Student: The target is a DUF600 family protein from Pseudomonadota, with this sequence: MMQHTDIEQKIGKILYECGPGNAQKIIVRAEIFSEDDGGKYEFDYLDENGYLDWFDPDGRAIADLTDALIAYKKYFLENNLTNGKSIWSKCEITVDIPEEKININLQYQD

The starting minibinder is: MIKVLEVVEILFEKGGKKYLFKMVVYEDDGEEFVVVNIDVFDDEELEKHYSVQYPRSKYKNALDLAEKILKILTQ

Here is the predicted structure of the unmutated complex.
């Protein structure tokens, strides 16, 4: 059984590795489709001077991220972690590159 | 090894904006997957960029996919 911290670490690694070389922070706004078979993303980063810009990860990274987020969503359902709320479909992910820290802010609609 | 099997670009105009779709079908060790990048322009200025992982099993053709994604983006 995969633990939620293992899935979060996988998401962090994917984003850490696909970001621009001068990125200090990666910011991803994600929405998983209602059929749990794909996702929509906006990828941004803060550069070394604190300026915000967007980036376009390679296709493999996007596919891997989607698989990881679907697995994360499944983990929440299988472990009854929504406390009766509808399962989240949207999240905001931030990766602090120097600190190697990930934050995933899940967005519930209920 | 990842390979690119198909690249299609389609430009839509809707609601006074332009949507440039770049659809790529990839193959990696027998697995095919579809990734779409969308640039949204307002008066020729890039306003937003989206990336979409779309299920390969639902991919019929580029125009059909672009129209479905456009609906998702504009709802």
């Amino acid at each position: 059984m995969m633990q939620h911290t293992d899935i979060e670490q996988k998401i962090g690694k994917i984003l850490y590795e696909c970001g621009p070389g001068n990125a200090q922070k990666i910011i991803v706004r994600a929405e998983i489709f209602s059929e749990d078979d794909g996702g929509k993303y906006e990828f941004d980063y803060l550069d070394e001077n604190g300026y915000l810009d967007w980036f376009d990860p390679d296709g493999r990274a996007i596919a891997d991220l989607t698989d990881a987020l679907i697995a994360y969503k499944k983990y929440f359902l299988e472990n009854n972690l929504t406390n009766g709320k509808s399962i989240w479909s949207k999240c905001e992910i931030t990766v602090d590159i120097p600190e190697e820290k990930i934050n995933i802010n899940l967005q519930y609609q209920d | 090894m990842i390979k690119v099997l198909e690249v299609v670009e389609i430009l839509f105009e809707k609601g006074g904006k332009k949507y440039l779709f770049k659809m790529v079908v990839y193959e990696d060790d027998g697995e095919e997957f579809v990734v779409v990048n969308i640039d949204v322009f307002d008066d020729e200025e890039l306003e937003k960029h989206y990336s979409v992982q779309y299920p390969r099993s639902k991919y019929k053709n580029a125009l059909d996919l672009a129209e479905k994604i456009l609906k998702i983006l504009t709802q």

Tutor: All structures and binding outcomes here are computed predictions, not measurements.

Student: The first trial is F33H+N37M+L46Q+K58E. Binder F33 rests on target R60 and A63, N37 grazes target D56, L46 meets target W54, and K58 forms salt bridges with target E35 and D37. What verdict would you give it?

Tutor: Very unfavourable; predicted binding drops sharply, and the variant has no reliable placement on the target. K58E would bring an acid toward two target acids, so repulsion is plausible, but any of the four substitutions could contribute.

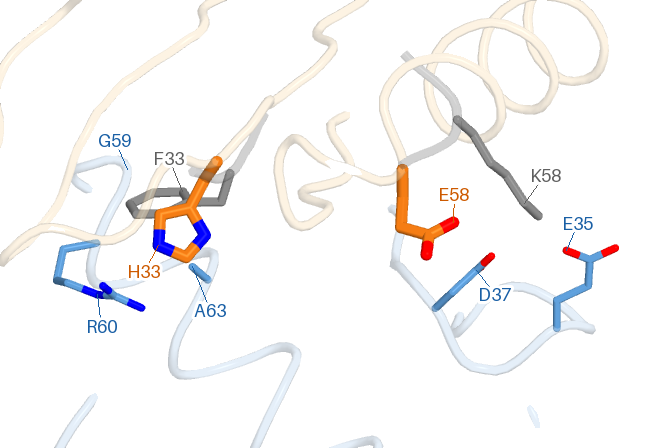
F33H and K58E overlaid on the earlier design's pose, with old side chains gray, new ones orange, and target E35, D37, R60 and A63 blue. The close-ups each come from a single predicted structure, whose polar contacts are dashed; the text goes by what most predictions agree on, which may be fewer bonds.

Student: Binder Y26 lies against target G59, and P55 against target D37. Does Y26S+P55Y bind less well than the starting design?

Tutor: Yes, less well, in the prediction. Y55 gains a backbone hydrogen bond to target D37, a hydrogen bond to target D67 and contact with target I70. However, S26 makes no lasting contact and binder K58 loses both salt bridges, which may outweigh those gains.

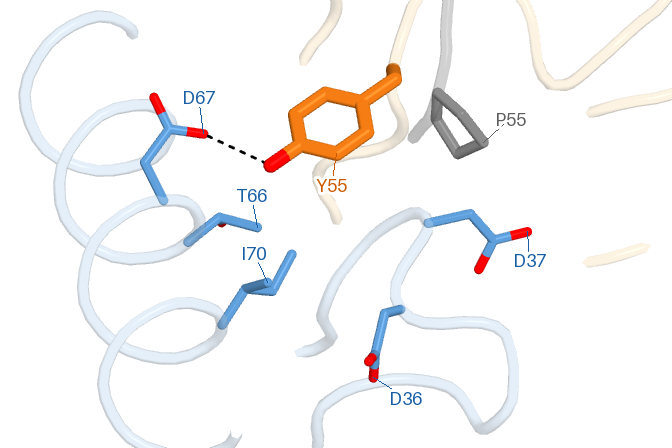
P55Y with target D37, D67 and I70.

Student: What does F33H+P55N do to binding? It replaces the phenylalanine on target R60 and A63 and the proline on target D37.

Tutor: It weakens predicted binding. N55 bonds to the backbone of target D37, but H33 only brushes target A63, and binder I2 and Y26 lose their contacts. The smaller, more polar histidine may support that patch poorly, though its effect isn't isolated.

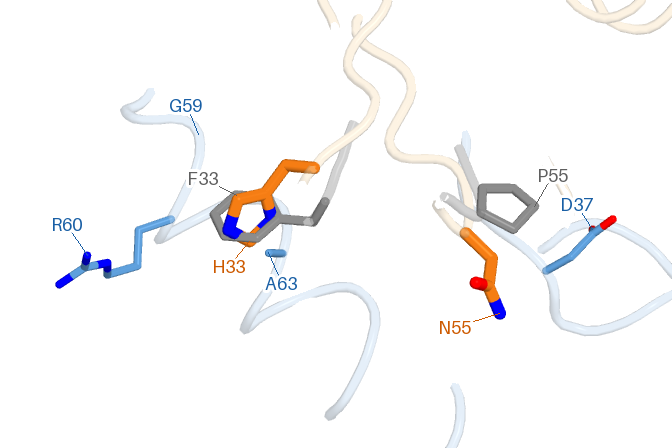
F33H and P55N with target D37, G59, R60 and A63.

Student: Binder I2 and F33 both lean on target R60, and F33 also on target A63. Does I2E+F33Y favour binding or disfavour it?

Tutor: The prediction disfavours it. Y33 keeps the ring's contacts and adds target G59, while E2 hardly reaches target R60 and forms no salt bridge. Lost isoleucine packing or a poorly accommodated hydroxyl could be responsible.

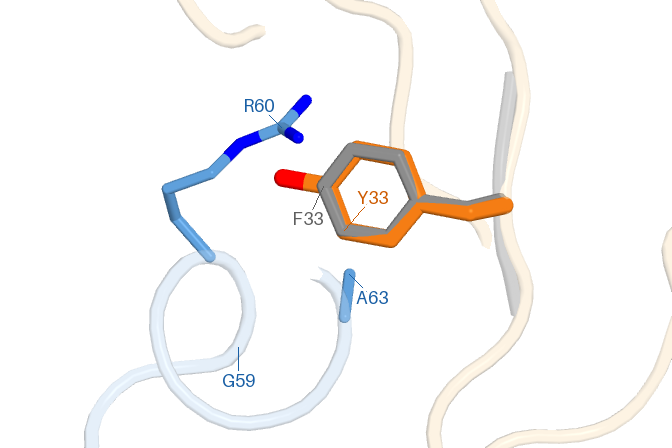
F33Y with target G59, R60 and A63.

Student: Binder D28 pairs with target R60, and K58 with target E35 and D37. If D28E+K58L went in, would the complex be more or less stable?

Tutor: Less stable, as modelled. E28 preserves its salt bridge, but L58 merely skims target D37. Removing the positive charge beside two target acids seems the likelier cost.

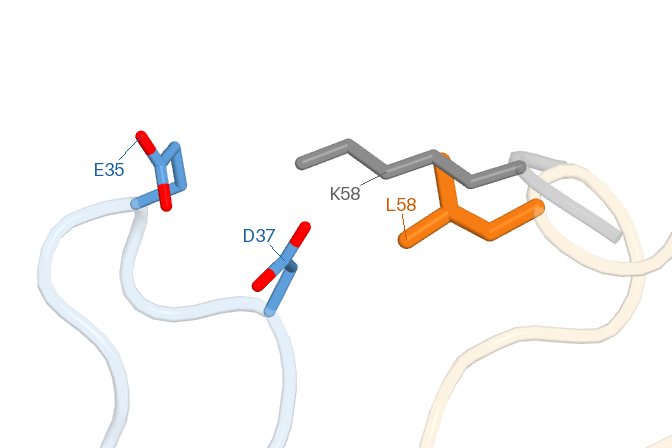
K58L with target E35 and D37.

Student: Binder E31 pairs with target R60 near target D67, H49 touches target W54, Y54 grazes target F33 and D37, and P55 meets that same aspartate. In short, what is the expected effect of E31S+H49K+Y54K+P55N?

Tutor: It is expected to diminish binding. K49 and K54 gain salt bridges to target D56 and D37 respectively, and N55 makes the backbone bond. But S31 loses contact, and binder K58 releases target E35. The new charge pairs apparently fail to compensate.

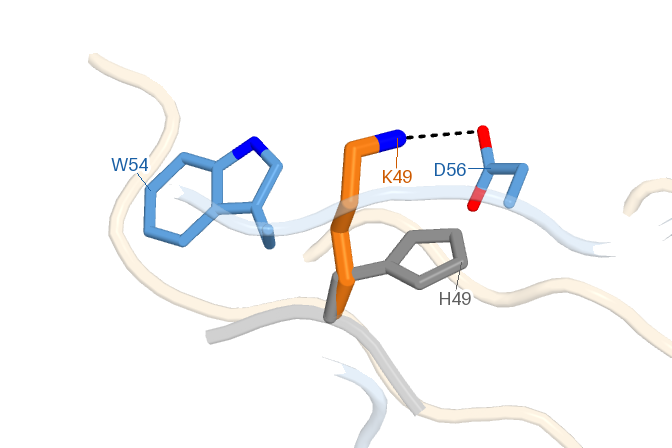
H49K with target W54 and D56.

Student: What verdict would you give P55D alone, replacing the proline against target D37?

Tutor: Favourable; predicted binding goes up, and this becomes the best design so far. D55 makes a backbone hydrogen bond with target D37, while binder Y54 settles on target F33 and K58 on target D37. Unlike proline, aspartate has a backbone NH to donate, which may help. Yet the losing Y55 and N55 variants have a backbone bond there too, so it guarantees nothing.

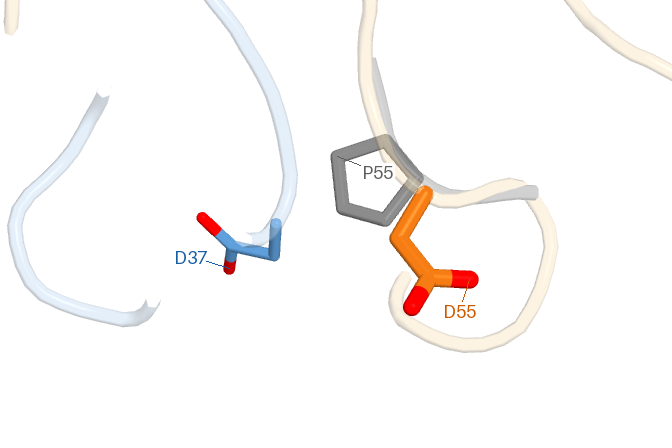
P55D with target D37.

Student: M23G+D55P changes a binder methionine with no regular target contact and the aspartate bonded to target D37. Does it bind less well than the best design so far?

Tutor: No, it is predicted to bind about as well, and it isn't kept. P55 loses the backbone bond but touches target F33 and D37, and binder Q53 gains a hydrogen bond to target T66. These may compensate, so the backbone bond looks dispensable.

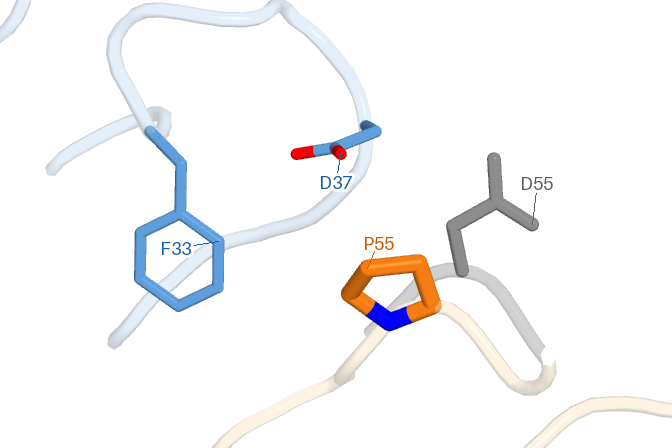
D55P with target F33 and D37.

Student: What does N37D+I38V+H49R+D55P do? Binder N37 brushes target D56, I38 has no consistent contact, H49 rests on target W54, and D55 bonds to target D37.

Tutor: It weakens computed binding. R49 keeps target W54 and pairs with target D56, but the binder's new D37 puts a like charge beside that acid. The backbone bond at 55 goes, as does binder Y54's packing on target F33. Repulsion and lost contacts could both contribute.

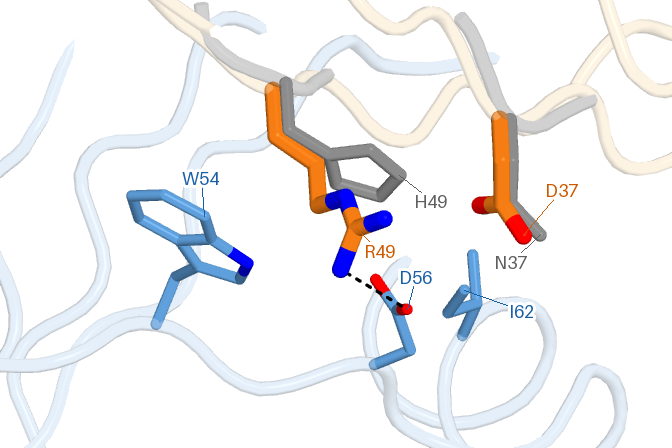
H49R and N37D with target W54, D56 and I62.

Student: In the best design so far, E31 sits near target D67, while S51 bonds to the backbone of target Y41 and touches target F43. Does E31I+S51M favour binding or disfavour it?

Tutor: It disfavours predicted binding. M51 keeps those contacts and adds target D56, P57 and I62, but I31 makes none that last, and binder K58 loses its salt bridge to target D37. The extra packing may not repay those losses.

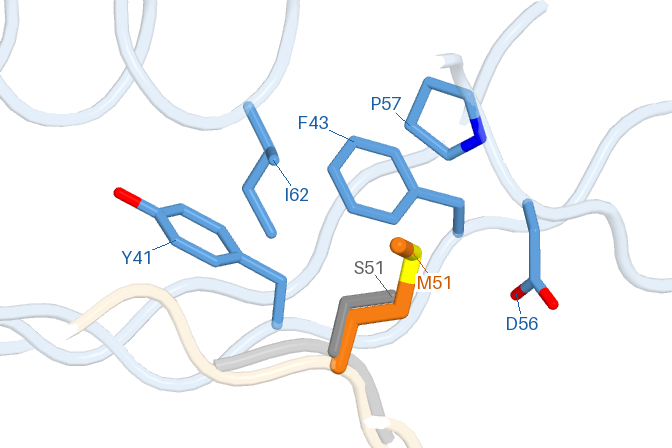
S51M with target Y41, F43, D56, P57 and I62.

Student: With only E31W, removing that acid near target D67, would the complex be more or less stable?

Tutor: Much less stable, by prediction. W31 scarcely reaches target A63. The glutamate pairs with target R60 in the starting structure, so its charge may matter, but the contacts don't explain so large a drop.

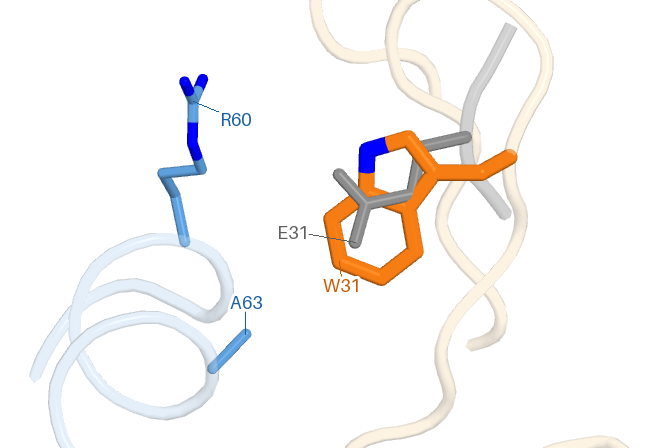
E31W with target R60 and A63.

Student: Briefly, what should I expect from D55E, which lengthens the binder residue bonded to target D37?

Tutor: Expect diminished binding. E55 retains both the backbone bond and the packing against target D37, so the contacts offer no clear cause. Negative charge alone seems insufficient to account for aspartate's benefit.

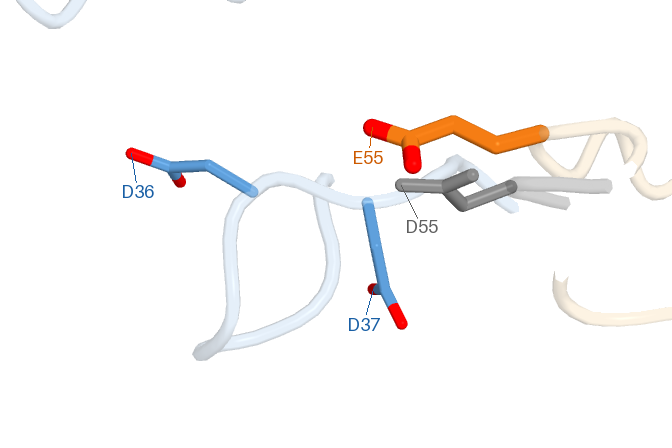
D55E with target D36 and D37.

Student: What is your verdict on F33D, replacing the binder's ring on target R60 and A63?

Tutor: Strongly unfavourable; modelled binding falls steeply. D33 holds no contact, binder I2 leaves target R60, and L46 leaves target W54. This spot probably needs a nonpolar surface against the alanine and the arginine's long side chain, which a short acid cannot supply.

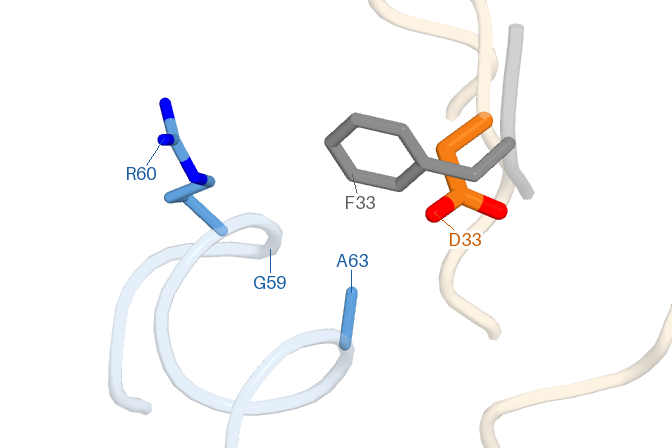
F33D with target G59, R60 and A63.

Student: Binder E27 has no regular target partner, and S51 meets target Y41 and F43. Does E27D+S51N bind less well than the best design so far?

Tutor: No, it is predicted to bind better, and both substitutions are carried forward with D55. N51 keeps serine's contacts, reaches target I62 and hydrogen-bonds to target D56, while binder F33 adds target G59. Since D27 still has no partner, the longer, polar asparagine is the likelier contributor, though it isn't tested alone.

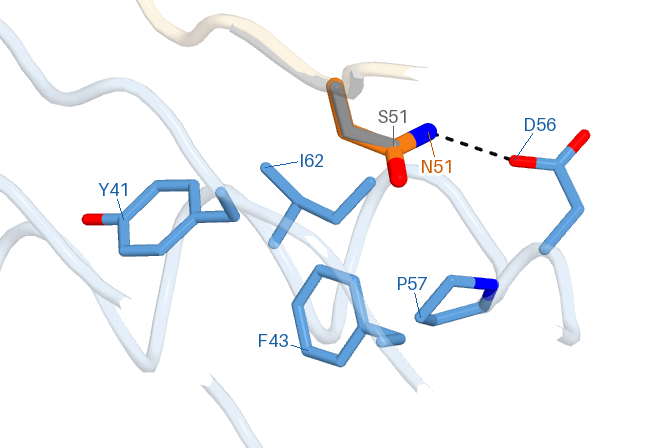
S51N with target Y41, F43, D56 and I62.

Student: What does F12L do? Binder F12, in the first strand, makes no sustained target contact.

Tutor: Nothing notable; predicted binding holds steady, and F12 stays. L12 is also off the interface, which probably explains it. Binder K48 comes near the like-charged target R29 without evident cost.

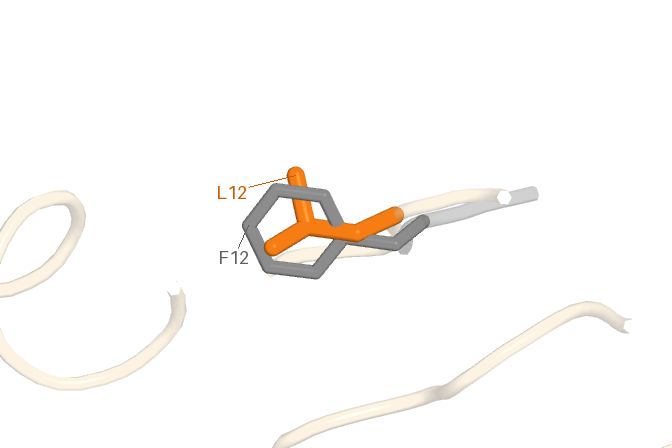
F12L, with no target residue close enough to draw.

Student: Binder I10, in the same strand, also lacks a target partner. Does I10V favour binding or disfavour it?

Tutor: Neither, the prediction suggests, so I10 remains. Valine makes no lasting contact either, and trimming one carbon there presumably leaves the binding face intact.

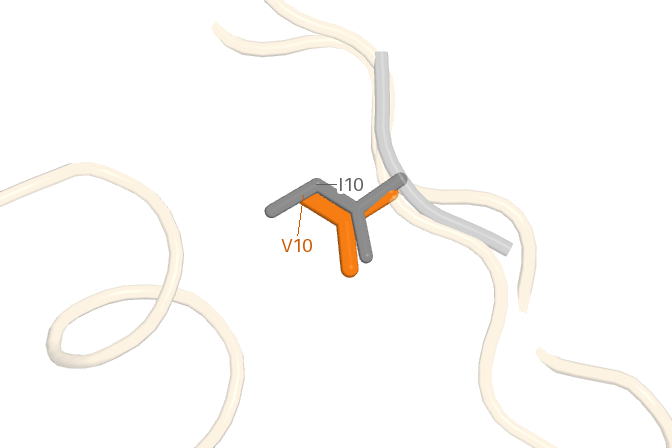
I10V, with no target residue near enough to show.

Student: Binder E45 is in the fourth strand but doesn't consistently touch the target. Would E45K make the complex more or less stable?

Tutor: About equally stable, as computed, and it isn't adopted. K45 finds no partner either, so the reversed charge probably has little to act on.

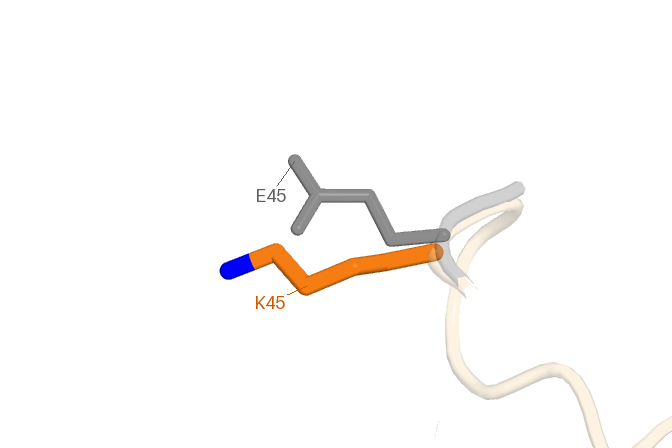
E45K, with no target residue within drawing range.

Student: Binder M23 has no firm contact, N37 grazes target D56, and D55 bonds to target D37. Q53 bonds to the backbone of target G39 and lies on target A63 and T66. What is expected of M23Q+N37L+Q53Y+D55P?

Tutor: It is expected to enhance binding, and all four are kept. Y53 retains glutamine's contacts, Q23 stays off the target, and L37 and P55 only brush it. Binder Y54 gains target D37 and G38, while V35 loses target G59, L46 loses target W54, and K58 loses target E35. A tyrosine at 53 may cover the target helix better, but no single substitution can take the credit.

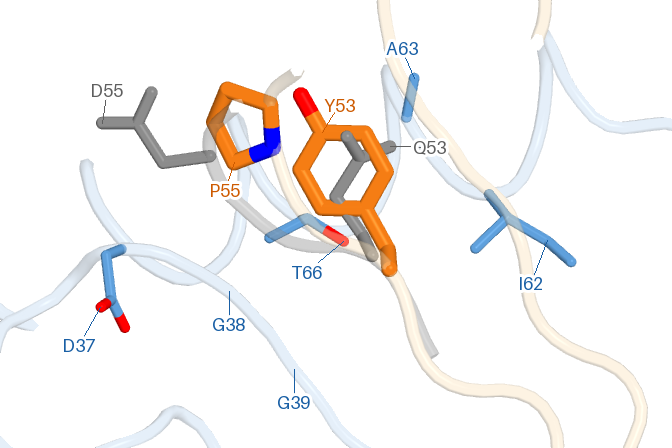
Q53Y and D55P with target D37, G38, G39, A63 and T66.

Student: Which design is best overall?

Tutor: That one, which is predicted to bind far better than the start, with a confidently modelled interface. It carries M23Q+E27D+N37L+S51N+Q53Y, with proline restored at 55: MIKVLEVVEILFEKGGKKYLFKQVVYDDDGEEFVVVLIDVFDDEELEKHYNVYYPRSKYKNALDLAEKILKILTQ

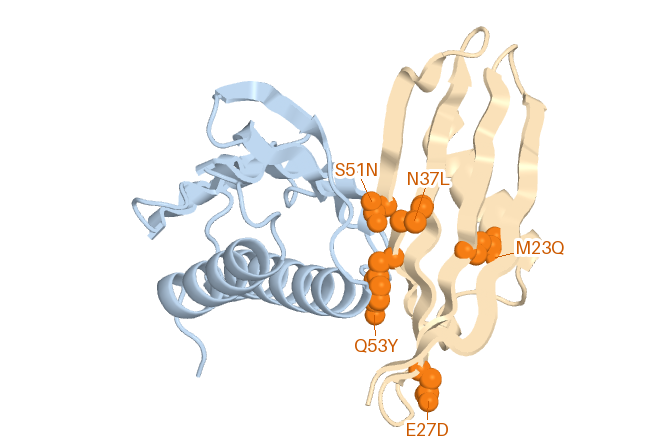
The final complex, with the target pale blue, the binder pale orange, and side chains that differ from the start as orange spheres.

Student: What does this target want from a binder?

Tutor: The predictions favour a strand paired with the target's own, with backbone bonds from binder positions 51 and 53 to target Y41 and G39. The best design has a polar asparagine at 51 reaching target D56 and an aromatic tyrosine at 53 over target A63 and T66. Alongside, binder H49 meets target W54 and D56, Y50 lies on target K40 and E42, and V52, Y54 and I72 gather around target F33.

At the target helix, they favour nonpolar packing from binder F33, I2, Y26 and V35, with acids at 28 and 31 beside target R60. Lysines at binder 48 and 58 face target E42 and D37. Position 55 accommodates aspartate or proline, depending on the other substitutions.

The clearest things to avoid in the binder are aspartate at 33, tryptophan at 31 and glutamate at 55. Every variant replacing binder F33, E31 or K58 is predicted to bind worse, although K58 is never changed alone, and extra salt bridges or packing elsewhere do not rescue those variants.